The target is a DinB superfamily protein from Bacteroidota, or possibly one domain of it: MLGTEFKEQAIYRMEESRKRVLACLDLVPEERIWEQPNPALNSIGNLVLHLCGNITQYILTTLGGAADHRNRDAEFSTRGGKNRAELKTVFDSVLQQSINRIASATDQELALVKSVQVYELTGIGIILHVTEHLSYHTGQIALLTKLITAEDLGFYKGLDLNKKHQ

The starting binder is a nanobody of 119 residues: QVQLVESGGGLVQAGGSLRLSCAASGYTEGIYSMGWYRQAPGKERELVAGIFTDDGFTYYADSVKGRFTISRDNAKNTVYLQMNSLKPEDTAVYYCAARLRGGGGLPYWGQGTQVTVSS

Structure prediction before any mutation:
Amino acid sequence: MLGTEFKEQAIYRMEESRKRVLACLDLVPEERIWEQPNPALNSIGNLVLHLCGNITQYILTTLGGAADHRNRDAEFSTRGGKNRAELKTVFDSVLQQSINRIASATDQELALVKSVQVYELTGIGIILHVTEHLSYHTGQIALLTKLITAEDLGFYKGLDLNKKHQ
Amino acid sequence: QVQLVESGGGLVQAGGSLRLSCAASGYTEGIYSMGWYRQAPGKERELVAGIFTDDGFTYYADSVKGRFTISRDNAKNTVYLQMNSLKPEDTAVYYCAARLRGGGGLPYWGQGTQVTVSS
């Protein structure tokens, strides 16, 4: 059951990030989605494309066996072309497919080493990387969203995060 | 404590349908996800489908995608598994599971309900 628990926890975390990215996209003005705050930063649009590319390559291609069509450089050089609705649709589709694929991973697949980019990773390593990487860029998207909108994102509304346990 | 009671299992011919139900009672307000698992003789228990209680997001194992649908009745704290186009390889004991918010512990399990698909 350890492999099942690992997959369930990864799915939980990926779903949490999915909701947060979609909420940020709903708040950011359409005209600011592709804006680079300065030349050293990626836009929110770039970060969403980059998340889609990374998750597709690691989960759907490397773990799942789909063909690899990723153009990583384009994720960062793109300056428009997709609006809010299109970005939400692509992102949600990639997350749905990837969560389904993680749910189907066998214990053998979790232990099996695969090559991705310059790395050799087990199925566990692939899923863990994606979960962590998604959270990392969700944080960047949330920060940029707050810089743009000055809005409270409400991710923890109604929760007592000061609660302690023995 | 959460208690889970499954129902709806039985014998059905290949190509047929069944609908499983799982009613939750006790500390149900802490539940953040519910799901269905199955275990065939000599095999390990495997995930079939899951649903998150806050936004209704669902996910499925590839072996059942397109044939099975998980759903939830929020008013009754009940989850369902609609199983269509059943195959002999779907034969298993089906278990309901619930996971509580903030817990990293094992899920709460129902007692299981037998599904047998004859050819």
């Amino acid at each position: 059951m350890l492999g099942t628990e690992f997959k369930e926890q990864a799915i939980y975390r990926m779903e949490e990030s999915r909701k947060r990215v979609l909420a940020c996209l709903d708040l950011v003005p359409e005209e600011r989605i592709w804006e680079q705050p300065n030349p050293a930063l990626n836009s929110i649009g770039n970060l969403v494309l980059h998340l889609c590319g990374n998750i597709t390559q690691y989960i759907l291609t490397t773990l799942g066996g789909a063909a690899d069509h990723r153009n990583r450089d384009a994720e960062f050089s793109t300056r428009g072309g997709k609006n809010r609705a299109e970005l939400k649709t692509v992102f949600d589709s990639v997350l749905q497919q990837s969560i389904n694929r993680i749910a189907s991973a066998t214990d053998q697949e979790l232990a099996l080493v695969k090559s991705v980019q310059v790395y050799e990773l087990t199925g566990i390593g692939i899923i863990l990387h994606v979960t962590e990487h998604l959270s990392y860029h969700t944080g960047q998207i949330a920060l940029l969203t707050k810089l743009i909108t000055a809005e409270d994102l409400g991710f923890y509304k109604g929760l007592d995060l000061n609660k302690k346990h023995q | 404590q959460v208690q889970l009671v499954e129902s709806g299992g039985g014998l059905v011919q290949a190509g047929g349908s069944l609908r499983l139900s799982c009613a939750a009672s006790g500390y149900t307000e802490g539940i953040y996800s519910m799901g269905w698992y199955r275990q065939a003789p000599g095999k390990e228990r495997e995930l079939v489908a899951g649903i998150f209680t806050d936004d209704g997001f669902t996910y499925y194992a590839d072996s059942v995608k397109g044939r099975f649908t998980i759903s939830r009745d929020n008013a009754k704290n009940t989850v369902y598994l609609q199983m269509n186009s059943l195959k002999p390889e779907d034969t298993a004991v089906y278990y309901c599971a619930a996971r509580l918010r903030g817990g990293g512990g094992l899920p709460y399990w129902g007692q299981g309900t037998q599904v047998t698909v004859s050819s």

The site is mostly helical. One stretch of the target presents E5, E8, Q9, I11, Y12, E15, R18 and K19, and another presents Q96, I99, N100 and A103. Target M1 and a loop from F155 to L159 complete it. Numbering runs sequentially along each chain, not by an antibody scheme, and residues belong to the binder unless marked as the target's. All structures and binding effects here are model predictions, so experiments might show otherwise. Each step modifies the incumbent, the best design so far.

Step 1 is Y32R/Y59R. If tested, it should come out far behind the starting design. Y32 in CDR1 lies against target Y12, while Y59 in CDR2 covers target I11 and I99 and hydrogen-bonds to target E8. With both rings gone, the binder cannot be placed reliably. Arginine could pair with a glutamate, but it is probably a poor cover for isoleucines.

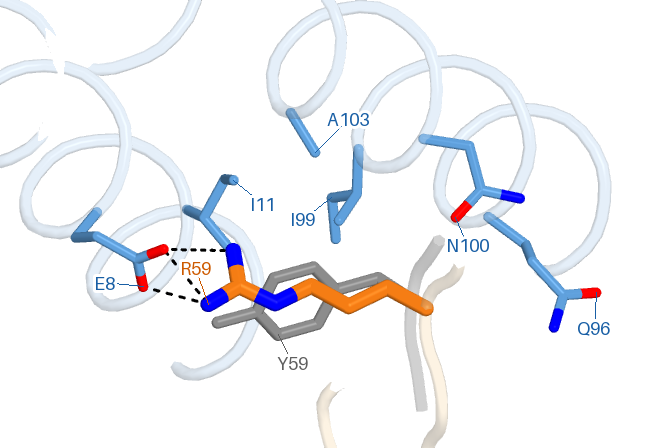
Y59R near target E8, I11 and I99, with the old side chain in gray, the new in orange and target residues in blue. Here and below, any dashes link polar atoms that lie close in one sampled model; some don't hold up in repeat predictions, and the text doesn't count them.

Step 2, F52N/Y59W, makes for a worse predicted binder. F52 in CDR2 rests against target I11, Y12 and E15. Asparagine offers much less nonpolar surface there, and tryptophan at 59 is bulkier than tyrosine and lacks its hydroxyl. Either could explain why the modelled binding mode becomes uncertain.

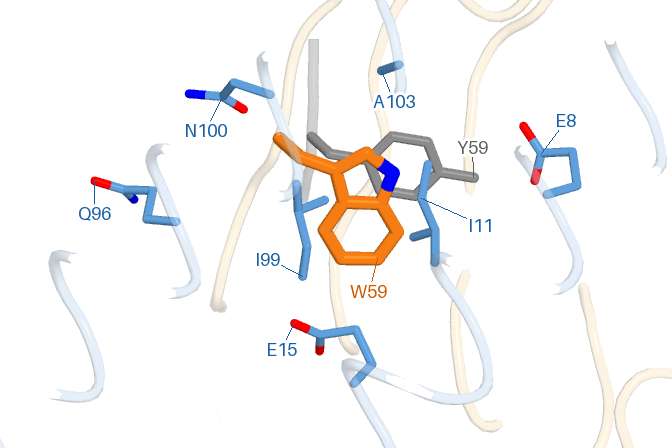
Y59W beside target E8, I11, I99 and N100.

Step 3, F57L/P107K, is predicted to benefit binding. In CDR2, leucine keeps the phenylalanine's contacts with target R18, Q96 and I99, though not E15, so a ring seems unnecessary. Position 107 in CDR3 has no lasting contact before or after. The interface also shifts: the T58 backbone trades its hydrogen bond with target Q96 for one with target N100, which Y59 now touches, while framework contacts with target A103 and S104 diminish. The gain cannot be assigned to either substitution, and both enter the incumbent.

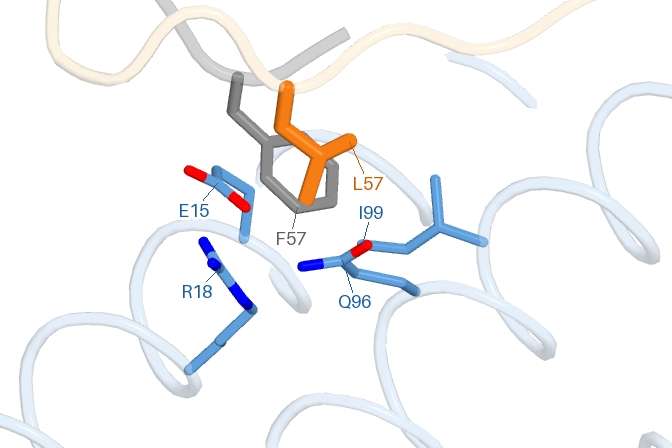
F57L among target E15, R18, Q96 and I99.

In step 4, the Y32F/L57R/G103Q variant's predicted binding falls far short of the incumbent's, and no dependable complex emerges. Phenylalanine lacks the hydroxyl with which Y32 now reaches target K19. Arginine at 57 would put a positive charge beside target R18. Glutamine may disturb the CDR3 turn, where the G103 backbone hydrogen-bonds to target Q9 and Y12.

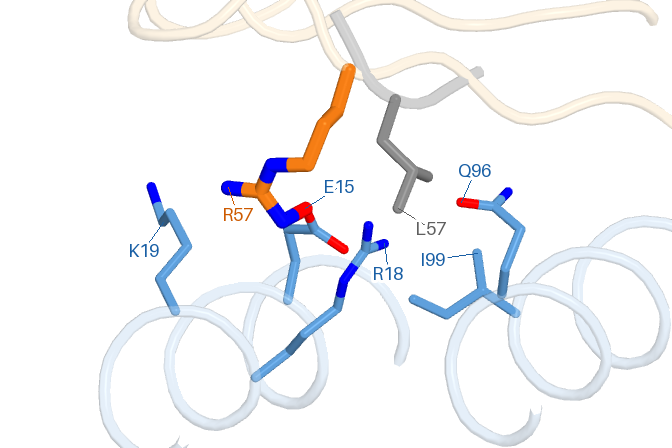
L57R near target E15, R18, Q96 and I99.

Step 5 is D55T/G104T, which should come out ahead of the incumbent if tested. D55 in CDR2 forms a salt bridge with target R18 but sits close to the like charge of target E15. Neutral threonine gives up the bridge, hydrogen-bonds to target E15 and leans against target K19. Position 104 in CDR3 only grazes target Q9 in either form. Relief of repulsion is a plausible explanation, though the substitutions are not separated. Both are carried forward.

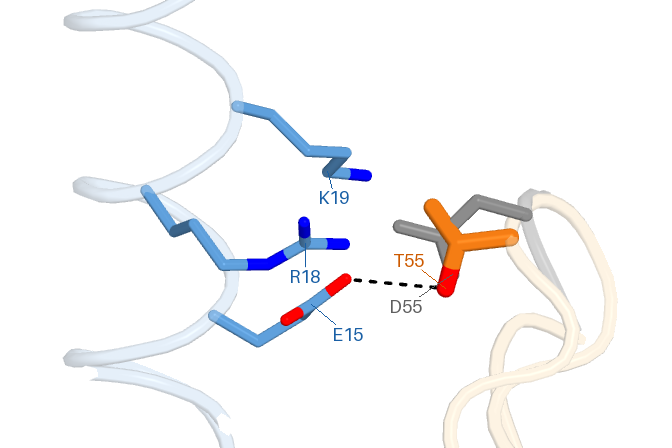
D55T with target E15, R18 and K19.

Step 6, Y32S/T53I/L57M, makes for a much better predicted binder. Serine merely brushes the target Y12 that tyrosine lay against, and position 53 in CDR2 stays out of regular contact. Methionine meets target E15, R18, Q96 and I99, just as leucine does by this stage. Elsewhere, Y59 settles against target E8 and recovers its hydrogen bond there, and framework Y37 reaches target M1. The substituted residues' own contacts do not explain so large a gain, which may come from better seating of the whole binder. This variant becomes the incumbent.

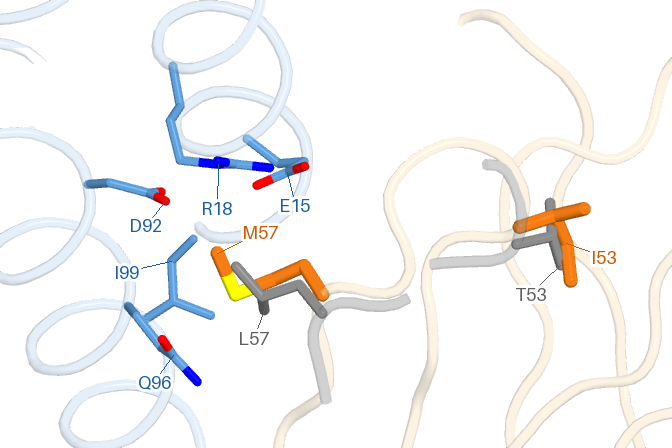
L57M and T53I, with target E15, R18, Q96 and I99.

Step 7, F52Y/Y59L/R99Y, is predicted to be very harmful to binding, and leaves the binder's placement unresolved. R99 in CDR3 forms salt bridges with target E5 and E8, which tyrosine cannot replace. Leucine at 59 cannot hydrogen-bond to target E8, and position 52 acquires a hydroxyl near the nonpolar target I11. Losing two links to the same glutamate may be especially costly.

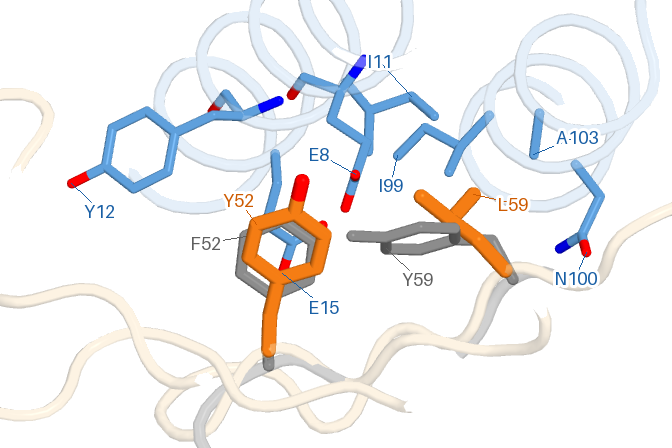
Y59L and F52Y laid onto the earlier design's pose, near target E8, I11, Y12 and I99.

In step 8, the D54E/Y59F/G105R variant is expected to underperform the incumbent by a wide margin. Glutamate at 54 in CDR2 preserves the salt bridge with target K19, and position 105 in CDR3 remains peripheral. Phenylalanine at 59 still covers target I11, I99 and A103 but loses target E8 and N100. M57 also leaves target I99, and Y37 leaves target M1. The missing hydroxyl is the leading suspect, although it is not tested alone.

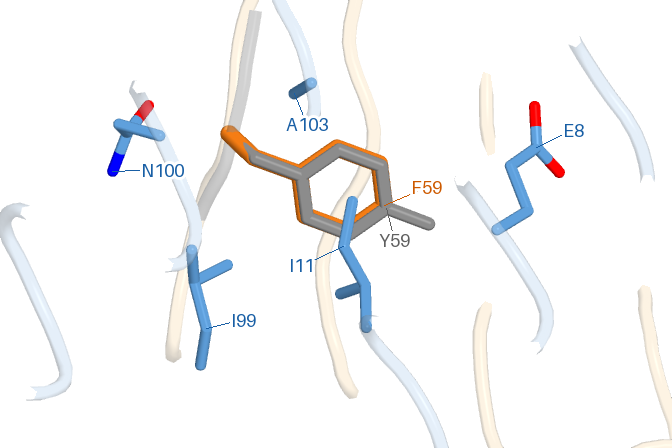
Y59F with target E8, I11, I99, N100 and A103.

Step 9, S32V/G102S, should come out behind the incumbent if tested. Valine restores fuller contact with target Y12, but serine in CDR3 loses the backbone hydrogen bonds that G102 makes to target Y12 and R13. The loop appears to rearrange: G103 releases target Q9, T104 engages target Q9 and Y12, and K107 pairs with target E8. These new contacts do not appear to compensate, suggesting that glycine permits a more favorable backbone shape.

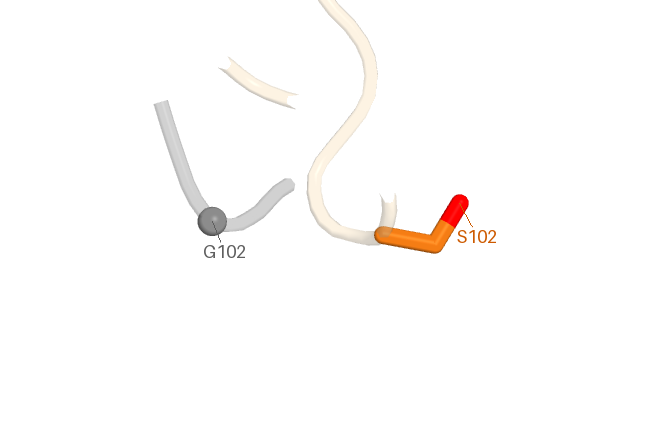
G102S, with the old binder laid onto the new pose and no target residue close enough to draw.

Step 10, D54W/R101P, makes for a far worse predicted binder. Tryptophan spreads over target Y12, E15 and K19 but forfeits the salt bridge to the lysine. R101 in CDR3 hydrogen-bonds to the backbone of target K157 and lies along target L159, whereas proline only skims target Y12. Added bulk seems a poor exchange for a charge pair and a hold on the target's loop.

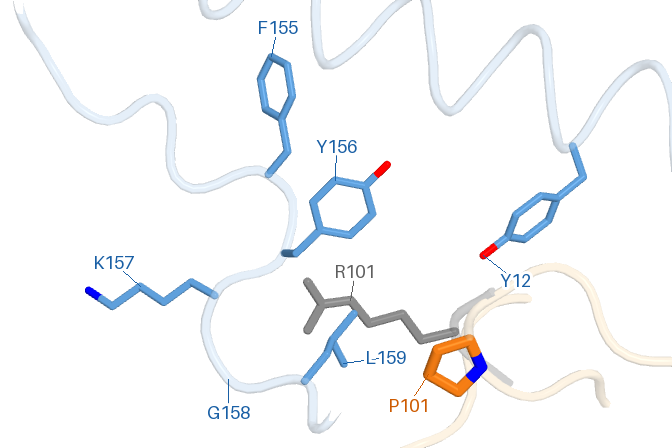
R101P with target Y12 and the loop from F155 to L159.

Step 11, F52L/Y59P/R99F, is computed to harm binding severely, with no trustworthy arrangement of the two proteins. It removes the ring facing target I11 and Y12, the tyrosine spanning both helical stretches, and the charge that pairs with target E5 and E8. Proline may also distort the strand at 59. The individual costs cannot be separated.

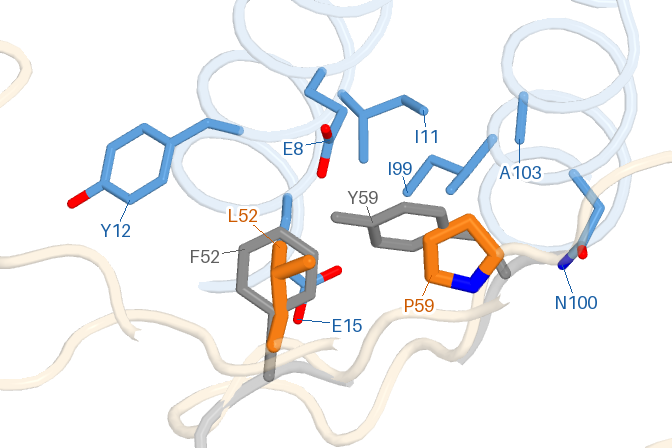
Y59P and F52L laid onto the earlier design's pose, near target E8, I11, Y12 and I99.

In step 12, the G103Y/L106R variant's modelled binding underperforms the incumbent's. Tyrosine hydrogen-bonds to target K163, but the glycine's backbone bonds to target Q9 and Y12 disappear. Arginine at 106, also in CDR3, loses the leucine's glancing contacts with target M1, E5 and E8. T104 takes up target Q9 and Y12, while Y59 lets go of target E8. As in step 9, replacing a glycine coincides with a less favorable loop arrangement.

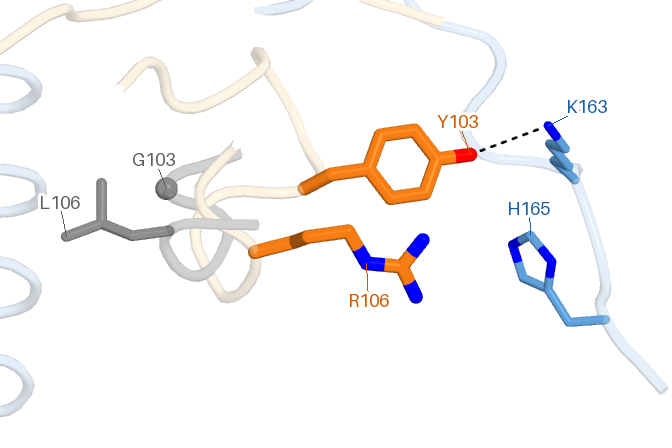
G103Y and L106R, with the old binder laid onto the new pose and target K163 and H165 drawn.

Step 13 is F52N/R99H. If tested, it should come out far behind the incumbent. The model finds no convincing complex. Histidine is shorter than arginine and mostly uncharged at neutral pH, so it is unlikely to bridge target E5 and E8. Asparagine again removes the ring from target I11 and Y12.

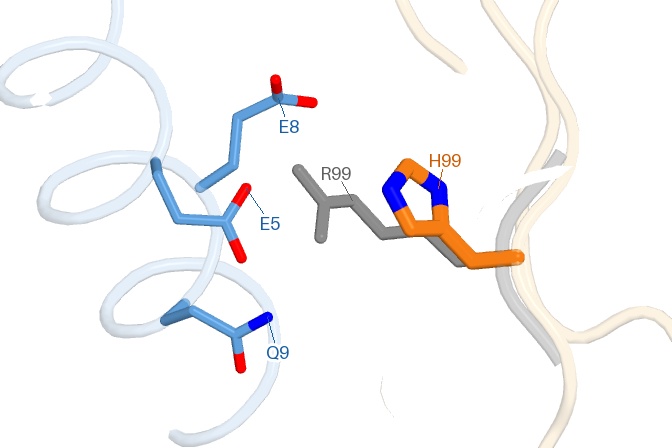
R99H laid onto the earlier design's pose, with target E5, E8 and Q9.

Step 14, T55N/T104K, makes for a much poorer predicted binder, whose position on the target is uncertain. Asparagine can hydrogen-bond but may not reproduce the fit of threonine between target E15 and K19. Lysine adds length and charge at a position that only grazes target Q9. The contacts do not readily account for a loss this large.

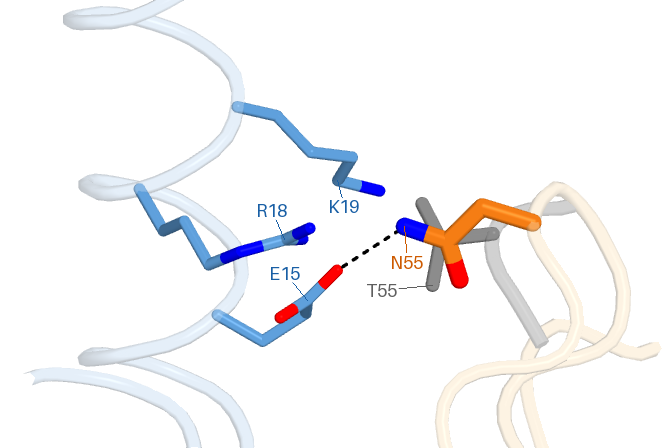
T55N near target E15, R18 and K19.

Step 15, T55G/R99Y, is expected to be strongly detrimental to binding, and again yields no reliable placement. Glycine has no side chain to offer target E15 or K19, and tyrosine removes the charge facing target E5 and E8. Tyrosine, phenylalanine and histidine at 99 all accompany large predicted losses, suggesting that the charge matters, though other substitutions are always present.

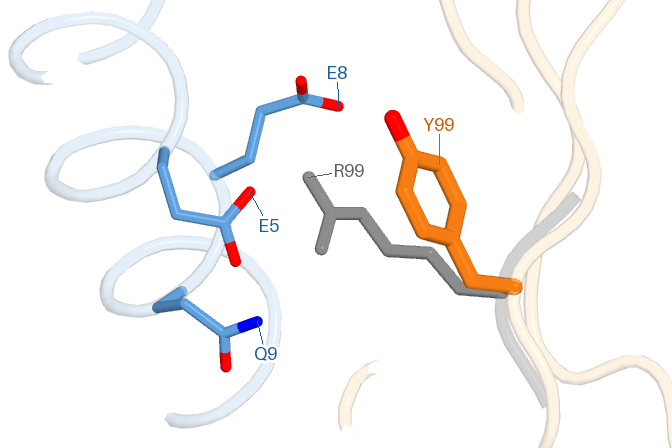
R99Y laid onto the earlier design's pose, with target E5, E8 and Q9.

In step 16, the S32R/D54S variant's predicted binding trails the incumbent's badly. Arginine lies against target Y12, while serine at 54 makes only faint contact with target K19 and cannot form the salt bridge. K107 gains bridges to target E5 and E8, but Y59 loses target E8 and Y37 loses target M1. The new charge pairs seem unable to make up for the displaced contacts.

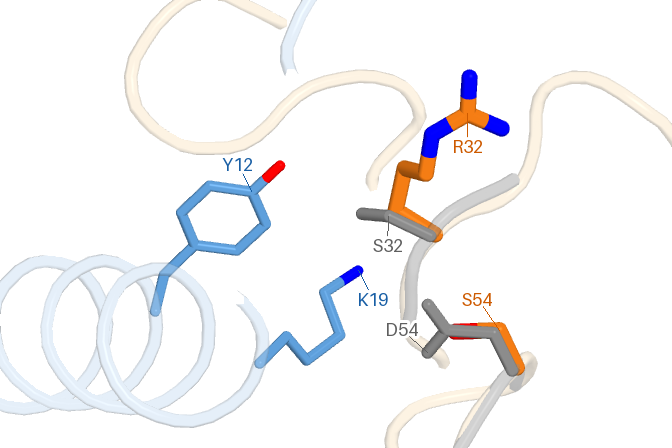
S32R and D54S with target Y12 and K19.

Step 17, F52L/T55V/R101S, should fall far behind the incumbent if tested. No well-defined complex is obtained. Leucine offers target I11 and Y12 less surface than phenylalanine, valine keeps threonine's shape without the hydroxyl for target E15, and serine is probably too short to reach target K157 and L159. Any of these could contribute.

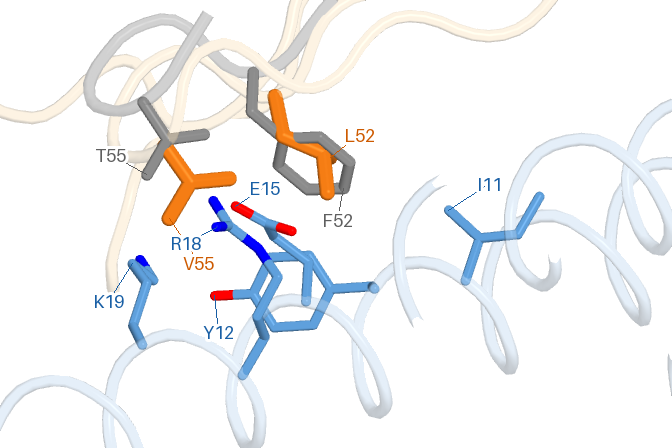
F52L and T55V laid onto the earlier design's pose, with target I11, Y12, E15, R18 and K19.

The best design overall is the one from step 6. It carries Y32S/T53I/D55T/F57M/G104T/P107K, has a confidently modelled interface, and is predicted to bind far better than the start: QVQLVESGGGLVQAGGSLRLSCAASGYTEGISSMGWYRQAPGKERELVAGIFIDTGMTYYADSVKGRFTISRDNAKNTVYLQMNSLKPEDTAVYYCAARLRGGTGLKYWGQGTQVTVSS

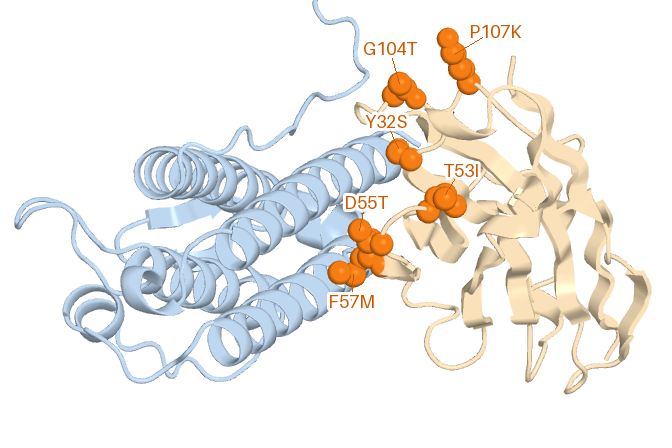
The whole final complex, with the target in pale blue, the binder in pale orange and side chains that differ from the start as orange spheres.

Because the substitutions come in groups, what this target wants is inferred from recurring patterns. The predictions favor an aromatic center, with F52 against target I11 and Y12, and Y59 covering target I11 and I99 while its hydroxyl reaches target E8. Beside it they favor a flexible, nonpolar side chain such as methionine at 57. Around this center they favor a positive R99 for target E5 and E8, an acidic residue at 54 for target K19, and a neutral threonine at 55 for target E15. In CDR3, they favor the long reach of R101 to target K157 and L159, and glycines at 102 and 103 whose backbone meets target Q9, Y12 and R13. A small serine suffices at 32, while framework Y37, R45 and W109 hold target M1.

The predictions weigh against replacing F52, Y59 or R99, adding side chains to those two glycines, and placing like charges near target E15 or R18. They also discourage new contacts that come at the expense of the hold Y59 has on target E8.